Q: How does this antibody Fv sit on its target, an antibiotic biosynthesis monooxygenase from Geodermatophilaceae?

Target: MFVVTRFRPPDRAALLADGAVLLDALRARPGFLGGEFGTAADDDGLCALLTTWEGVGAYRRALSAAEVKIAGAPVWVHAVDEPGVYLDS

Starting design: VH: EVQLVQSGAEVKKPGASVKVSCKASGYFFDNSFVHWVRQAPGQGLEWIGGIILIIDFPFYRRKFQGRVTMTADTSTSTVYMELSSLRSEDTAVYYCARIFRRGNELREYWGQGTLVTVSS VL: DVQVTQSPSSLSASVGDRVTITCRSSQSLLYSNGNNYLSWYLHKPGKAPQLLIYEASKRASGVPDRFSGSGSGTDFTLTISSLQPEDFATYYCQQFYQTLLTFGQGTKVEIK

Predicted starting complex, target first:
């Protein structure tokens, strides 16, 4: 399963820096399989975080970790309102 | 579309606590940021704080730090605001609101409001 | 904290009048993406607040053309070009800086 979250931050450079800290915190969580943070090629105001996990439970437990909450708050505050969790077909 | 439905009116004595709920219709599996705003009689709008649902992470206006607690229960799509050590000036209508970006537009949904009356 | 201050606190006007309300922020609301993070709300007794303008000048969905916003940095203006009976209400500017949200004290627009 994978998770995609898109962001429209007022300050892209700040979001990319905060996103790197968040991704490091997520890497430390049990069941993390991989992730990337990037900017849309055709839209300078749009960023995305892609993560892959062993399952939804691992993802939800990672979100409960204090380190992930602290690192994630300045990132997720800029999230676009849309579905983000994708299950295997 | 999504509606926000708040718990009913409450009457409290000074020094008590109140917990107001705000339930979203339908299912959210989102990075929602839910705000709480109040209006006391004859006063303007006052932001109390907000919470990022997916990580259950609150942000409080300094004035309310120490007296307010915001929590989220994503399994029921409900957020809560609890205000403690109530005073008469806490008498107000309390609103929950989602103010969010969908595509390039800013959108909003507001709860119907919850009257909290603090009287001796 | 970022403070926003409105002027005037109240005004009396007639249907058809042009109304101008100003908002001043203690810090610049202009971000590196070129957008100003200031909104305008309408609020009537017994109803939830209604978003009118966001990012200083963008009308929210369903908001009539008579409402317009302008300004940048620290100084912002809401203009109602021709006041209608439904426009008698209290208007608030609102800033969003990082995770903090602040409303101005409000401007009550009353019938003359």
């Amino acid at each position: 399963m994978f998770v995609v979250t898109r962001f429209r931050p007022p300050d892209r450079a700040a979001l990319l820096a905060d996103g790197a800290v968040l991704l490091d915190a997520l890497r430390a969580r049990p069941g993390f399989l991989g992730g990337e943070f990037g900017t849309a090629a055709d839209d300078d105001g749009l960023c995305a975080l892609l993560t892959t996990w062993e399952g939804v439970g691992a993802y939800r437990r990672a979100l409960s970790a204090a380190e992930v909450k602290i690192a994630g708050a300045p990132v997720w505050v800029h999230a676009v309102d849309e579905p983000g969790v994708y299950l295997d077909s | 579309e999504v509606q926000l439905v708040q718990s009913g009116a409450e009457v409290k004595k000074p020094g008590a606590s109140v917990k107001v709920s705000c339930k979203a219709s339908g299912y959210f599996f989102d990075n929602s940021f839910v705000h709480w705003v109040r209006q006391a009689p004859g006063q303007g709008l006052e932001w109390i704080g907000g919470i990022i649902l997916i990580i259950d992470f609150p942000f409080y206006r300094r004035k309310f730090q120490g007296r307010v607690t915001m929590t989220a229960d994503t399994s029921t799509s409900t957020v809560y605001m609890e205000l403690s050590s109530l005073r008469s000036e806490d008498t107000a209508v309390y609103y929950c609101a989602r103010i969010f970006r969908r595509g390039n537009e800013l959108r909003e949904y507001w709860g119907q409001g919850t009257l909290v009356t603090v009287s001796s | 904290d970022v403070q926003v201050t409105q002027s005037p606190s109240s005004l009396s006007a007639s249907v058809g009048d042009r109304v101008t309300i100003t908002c001043r922020s203690s810090q610049s609301l202009l971000y590196s993406n070129g957008n100003n993070y200031l909104s305008w709300y309408l609020h009537k007794p017994g109803k939830a607040p209604q978003l009118l303008i966001y990012e200083a000048s963008k009308r929210a969905s369903g908001v009539p053309d008579r409402f317009s916003g302008s300004g940048s940095g620290t100084d912002f203006t809401l203009t109602i070009s021709s006041l209608q009976p439904e426009d008698f209400a209290t208007y608030y500017c609102q800033q969003f800086y990082q995770t903090l949200l602040t409303f101005g004290q409000g401007t009550k627009v009353e019938i003359k």

A: Heavy I52, I54, I55, F57 and F59 in CDR-H2 cover a largely hydrophobic helical patch formed by target L63, K69, A73, W76 and V77. CDR-H3 meets target loop residues R8 and D81, with salt bridges to the aspartate, while CDR-L1 rests against target P10. Numbering runs sequentially along each chain, and antibody residues are labelled heavy or light. All structures and binding effects here are computed, not measured.

Q: What does light Y37N do in CDR-L1?

A: The variant is expected to be a weaker binder. Tyrosine lies against target P10, whereas asparagine hardly reaches it, and light N33 loses its backbone hydrogen bond to that proline. The short side chain probably supports this loop contact less well. The starting design remains the running best.

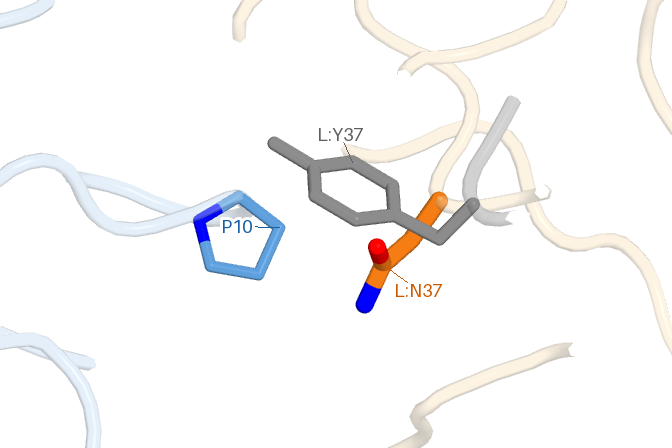
Light Y37N beside target P10, with the old side chain gray, the new one orange and the target blue. These views use one predicted model apiece and draw its polar contacts as dashes; the description keeps to bonds found in a majority of the models.

Q: What about heavy F33L with light N33S and K58N?

A: The modelled interface improves, and all three mutations carry forward. Light S33 keeps the asparagine's backbone bond to target P10 and adds a side-chain hydrogen bond to the proline's backbone, which light S32 now also engages. Heavy L33 still touches target V77, and light position 58 has no stable contact either way. A small hydroxyl side chain may let CDR-L1 sit closer, though its contribution is not isolated.

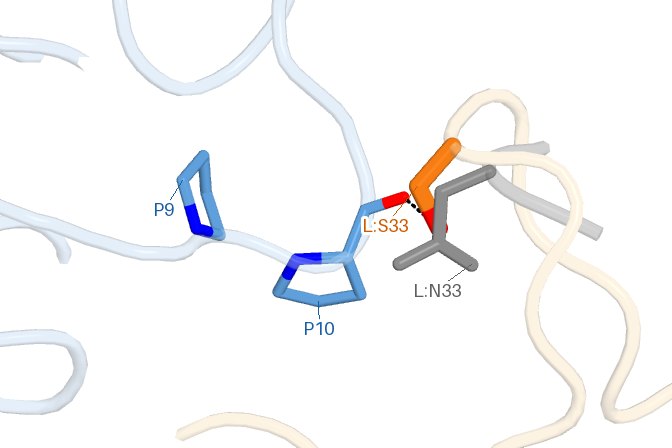
Light N33S with target P9 and P10.

Q: How do heavy S32Y and R102L fare with light S32E?

A: The modelled interface deteriorates sharply. Heavy Y32 gains contact with target D81, but heavy L102 cannot replace the arginine's salt bridge there. Light E32 pairs with target R12, yet puts negative charge beside target D11, formerly the serine's hydrogen-bond partner, and CDR-L1 loses its bonds to target P10. Either charge change could be costly.

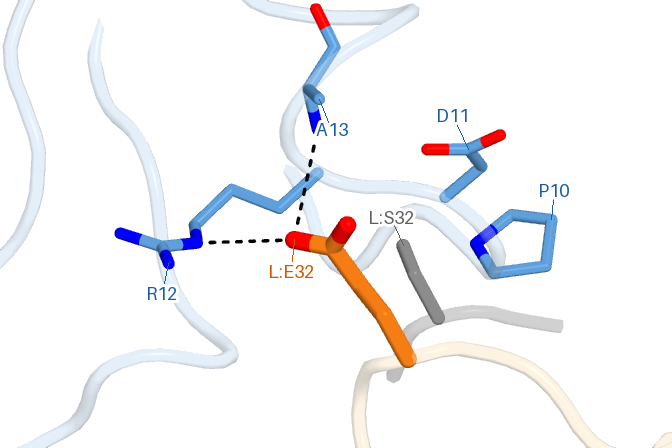
Light S32E among target P10, D11, R12 and A13.

Q: And heavy R101A alone, in CDR-H3?

A: This is expected to be a much weaker binder. The arginine lies along target R8 and forms a backbone hydrogen bond with target D81; alanine only grazes them. The heavy R102 salt bridge and the backbone pairing of CDR-L1 with target P10 also disappear, suggesting that the long side chain helps position both loops.

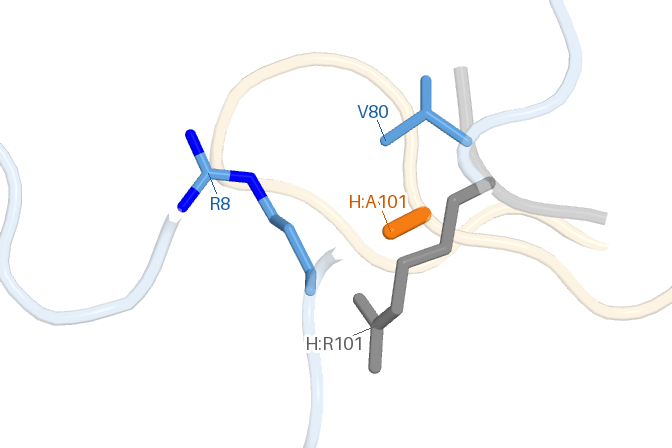
Heavy R101A with target R8 and V80.

Q: What follows from heavy N31Y, L33F, I52L and F57A?

A: Weaker binding is expected. Heavy Y31 trades a bond to the backbone of target V80 for contact with target T5 and W76, heavy L52 shifts from target A73 to W76, and heavy F33 stays on target V77. Heavy A57 loses the ring's hold on target K69 and A73, while heavy I55 leaves target L63. Uncovering that helical surface may outweigh any gains.

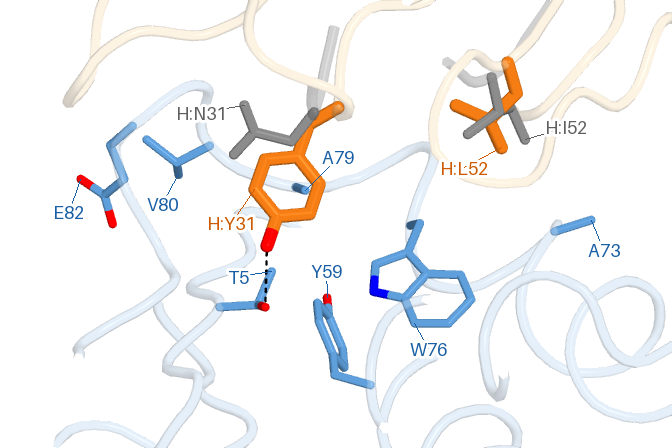
Heavy N31Y and I52L near target T5, A73, W76 and A79.

Q: What happens with heavy F29V in CDR-H1?

A: The modelled interface deteriorates. Phenylalanine spans target D81, E82 and P83, but valine falls short of the proline. Farther away, heavy L33 and light Q98 lose target V77, and light S32 loses its backbone bond to target P10. The broad ring may help set how the whole antibody sits.

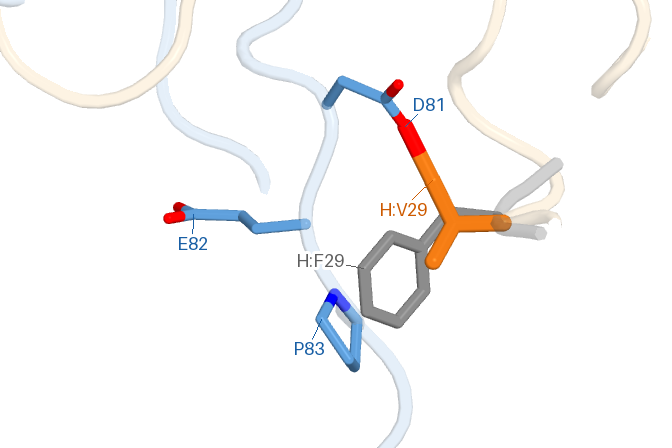
Heavy F29V alongside target D81, E82 and P83.

Q: Suppose heavy D30E, I52F and I55F come together?

A: That variant is expected to be a weaker binder. Heavy position 30 stays out of steady contact. Heavy F52 adds target W76, and heavy F55 exchanges target A73 for G72, but light S32, S33 and Y97 each lose an interaction with target P10. Extra bulk on the helical patch may displace the light chain.

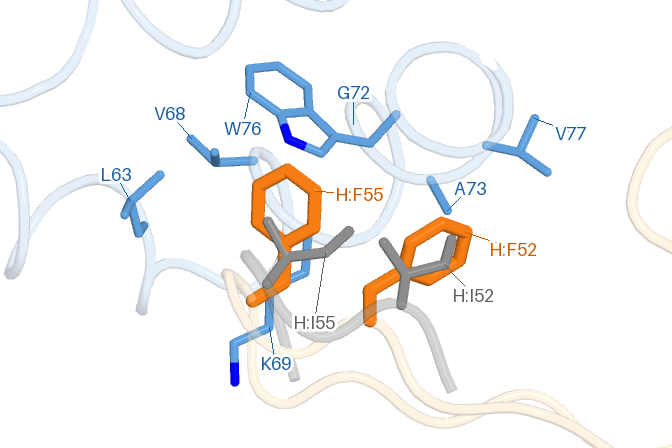
Heavy I55F and I52F against target L63, K69, G72, A73, W76 and V77.

Q: How about heavy F29L, N31Y and I55L, plus light F96M?

A: Here the modelled interface deteriorates greatly. Heavy Y31 reaches target T5 and W76, but heavy L29 loses target P83, and heavy L55 swaps target L63 for G72. In CDR-L3, methionine gives up the phenylalanine's contact with target V77, and the light chain's hold on target P10 thins. The blame cannot be assigned to one mutation.

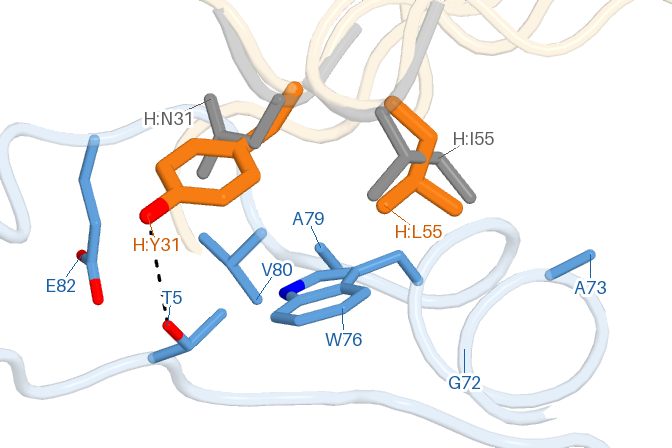
Heavy N31Y and I55L with target T5, G72, A73, W76 and A79.

Q: What do heavy L33I and F57W do alongside light Y31N and S32R?

A: A far weaker binder is expected. Heavy I33 retains target V77, and heavy W57 extends to target I70. However, light N31 scarcely meets target P10, where the tyrosine rests, and light R32 loses the serine's hydrogen bonds. Heavy R101 and R102 also lose their bonds to target D81, with the former now near the like charge of target R8. The larger CDR-H2 ring apparently cannot offset these disruptions.

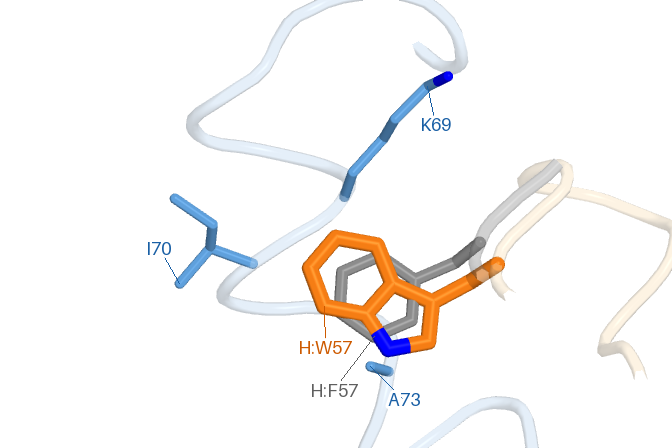
Heavy F57W next to target K69, I70 and A73.

Q: And heavy F29L and F57L with light Q98N?

A: The modelled interface deteriorates markedly. Each side chain becomes smaller and gives something up: heavy L29 loses target P83, heavy L57 loses target K69, and light N98 no longer reaches target P74 or V77. Light T99 picks up target V77, but the lost coverage probably matters more.

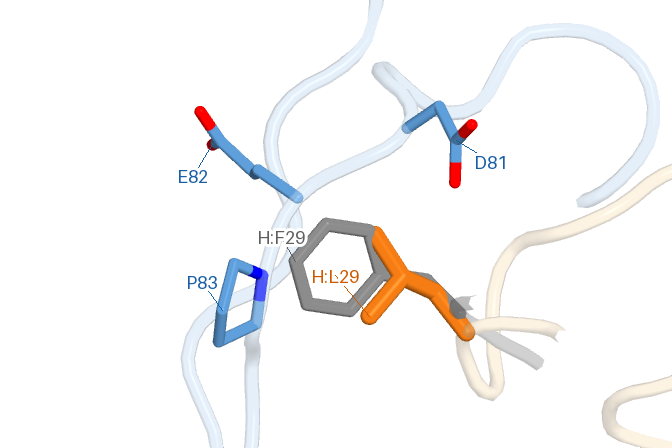
Heavy F29L by target D81, E82 and P83.

Q: What comes of heavy F29K and I52V with light S32Y and S33A?

A: The result is expected to be a much weaker binder. Heavy K29 replaces broad ring contact with a salt bridge to target D81, and heavy V52 touches target W76 instead of A73 and V77. Light Y32 turns to target R12 and D44, and light A33 also meets that aspartate, abandoning the serines' bonds to target P10. New contacts seem a poor trade for that backbone pairing.

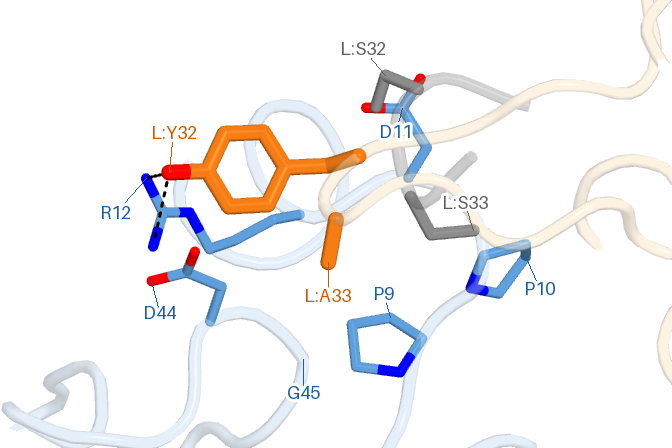
Light S32Y and S33A amid target P10, D11, R12 and D44.

Q: Where do heavy D30E and S32V lead, combined with light S32G and F96Y?

A: The modelled interface deteriorates severely. Heavy E30 gains a salt bridge to target R60, while heavy position 32 remains marginal. Light G32 keeps its backbone bond but has no hydroxyl for target D11, and neighbouring light S33 loses its bonds to target P10. Light Y96 and heavy L33 both leave target V77. The added charge pair appears too little to compensate.

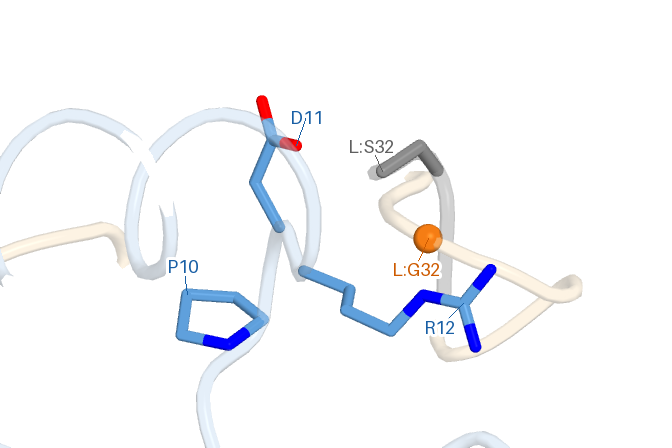
Light S32G with target P10, D11 and R12.

Q: What does heavy I55L do by itself?

A: Predicted binding is essentially unchanged, so the running best keeps isoleucine. Leucine preserves the backbone hydrogen bond to target K69 and contact with target W76, while exchanging target L63 and A73 for G72. Either aliphatic shape seems to suit this spot.

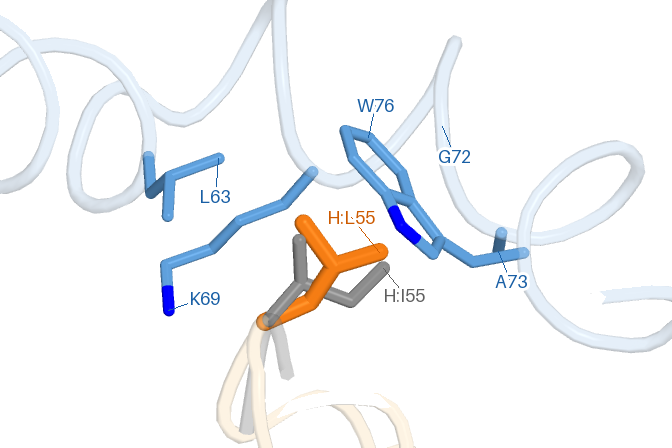
Heavy I55L among target L63, K69, G72, A73 and W76.

Q: How do heavy F29L and D30I work with light Y37F?

A: This combination is expected to be a weaker binder. Heavy L29 keeps target D81 but loses E82 and P83, and heavy I30 merely brushes target G84. Light F37 maintains contact with target P10 without the hydroxyl. Removing the heavy F29 ring is a plausible cause, consistent with the valine variant.

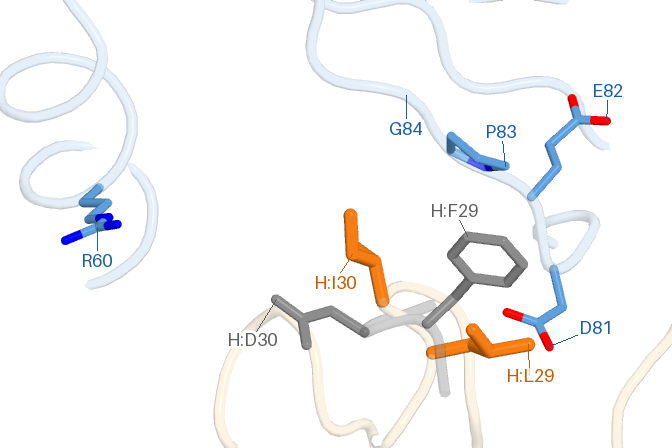
Heavy F29L and D30I near target R60, D81, E82, P83 and G84.

Q: What about heavy D30E and I52N with light Y97H?

A: Much weaker binding is expected. The antibody cannot be placed reliably on the target, so its new contacts are unknown. In the running best, heavy I52 lies against target A73 and V77, and light Y97 against target P10. Burying a polar asparagine on that hydrophobic patch could be unfavorable, but this is only an inference.

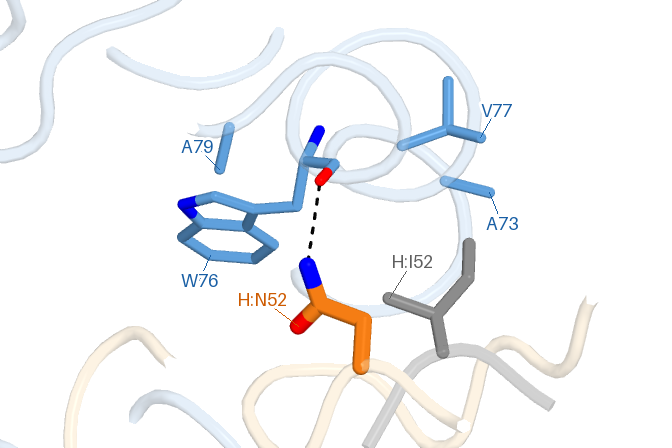
Heavy I52N with target A73, W76, V77 and A79.

Q: What is the effect of light T99F in CDR-L3?

A: The variant is expected to be a stronger binder and becomes the running best. Threonine has no lasting contact in the previous one, whereas phenylalanine covers target A73, P74 and V77. Light Q98 loses target V77, and heavy N31 gains target D81. The ring probably helps by burying small nonpolar side chains on the helix.

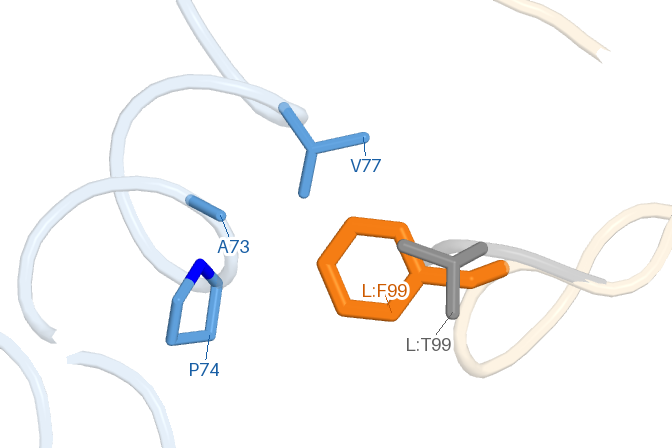
Light T99F facing target A73, P74 and V77.

Q: On that background, what does heavy F57L do?

A: The modelled interface deteriorates, so phenylalanine stays. Its ring rests on target K69 and A73, which leucine only skims, and heavy I55 also loses target L63. Hydrophobicity alone seems insufficient here: a flat ring offers more reach along the lysine's hydrocarbon stem.

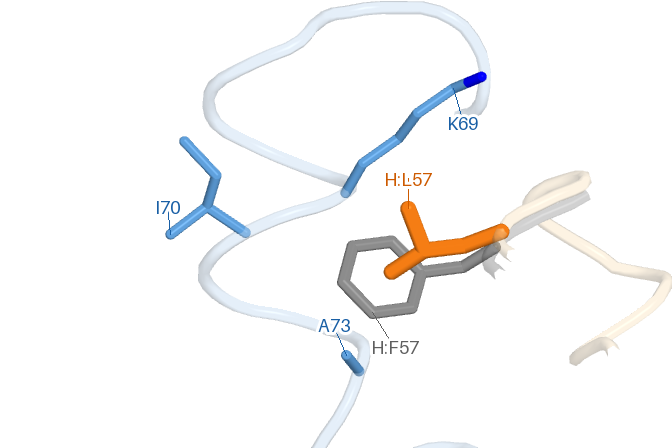
Heavy F57L beside target K69, I70 and A73.

Q: And heavy N31Y, I52L and I55L with light Y37Q?

A: The modelled interface improves, and these mutations are kept. Heavy Y31 gives up a hydrogen bond to the backbone of target E82 but adds target T5 and W76. Both leucines preserve the isoleucines' contacts, with heavy L55 adding target G72, and light Q37 still reaches target P10. Wider coverage may explain the gain, though no mutation earns sole credit. Each of these heavy mutations also appears in variants predicted to be weaker, so context matters.

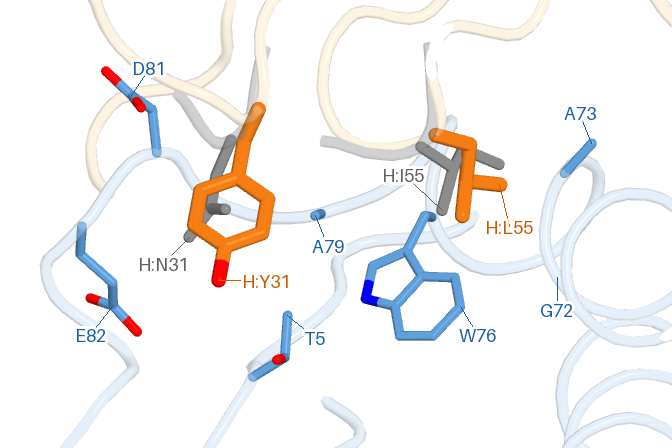
Heavy N31Y and I55L around target T5, G72, A73, W76, A79 and D81.

Q: Which design is best overall?

A: This last variant, which is expected to be a far stronger binder than the start and has a confidently predicted interface. It carries heavy N31Y, F33L, I52L and I55L, with light N33S, Y37Q, K58N and T99F.

Final design: VH: EVQLVQSGAEVKKPGASVKVSCKASGYFFDYSLVHWVRQAPGQGLEWIGGILLILDFPFYRRKFQGRVTMTADTSTSTVYMELSSLRSEDTAVYYCARIFRRGNELREYWGQGTLVTVSS VL: DVQVTQSPSSLSASVGDRVTITCRSSQSLLYSSGNNQLSWYLHKPGKAPQLLIYEASNRASGVPDRFSGSGSGTDFTLTISSLQPEDFATYYCQQFYQFLLTFGQGTKVEIK

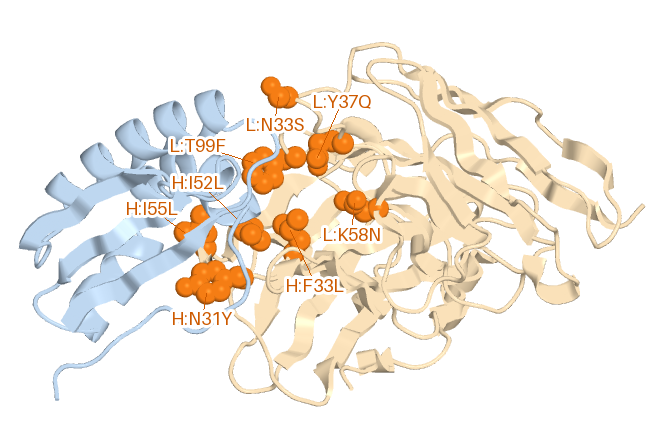
The whole final complex, with the target pale blue, the binder pale orange and side chains that differ from the start as orange spheres.

Q: What does this target want from a binder?

A: The predictions favor hydrophobic coverage of the helical patch around target A73, W76 and V77: aliphatic side chains at heavy 52, 54 and 55, with phenylalanines at heavy 57 and light 99. Tyrosine at heavy 31 can extend that coverage in a suitable combination. Around target D81 and R8, they favor the ring of heavy F29, the long side chain of heavy R101 and the positive charge of heavy R102. At target P10, they favor small serines at light 32 and 33, a ring at light 31 and enough reach at light 37. The clearest evidence concerns heavy 29, 57 and 101 and light 37 and 99, where single mutations change the outcome.

They disfavor shrinking heavy F29, F57 or R101. Less certainly, since the evidence comes from combinations, they disfavor polar or bulky residues at heavy 52, replacing light F96 and placing negative charge beside target D11. Variants that gain a salt bridge while disturbing the CDR-L1 backbone bonds are consistently predicted to bind much more weakly.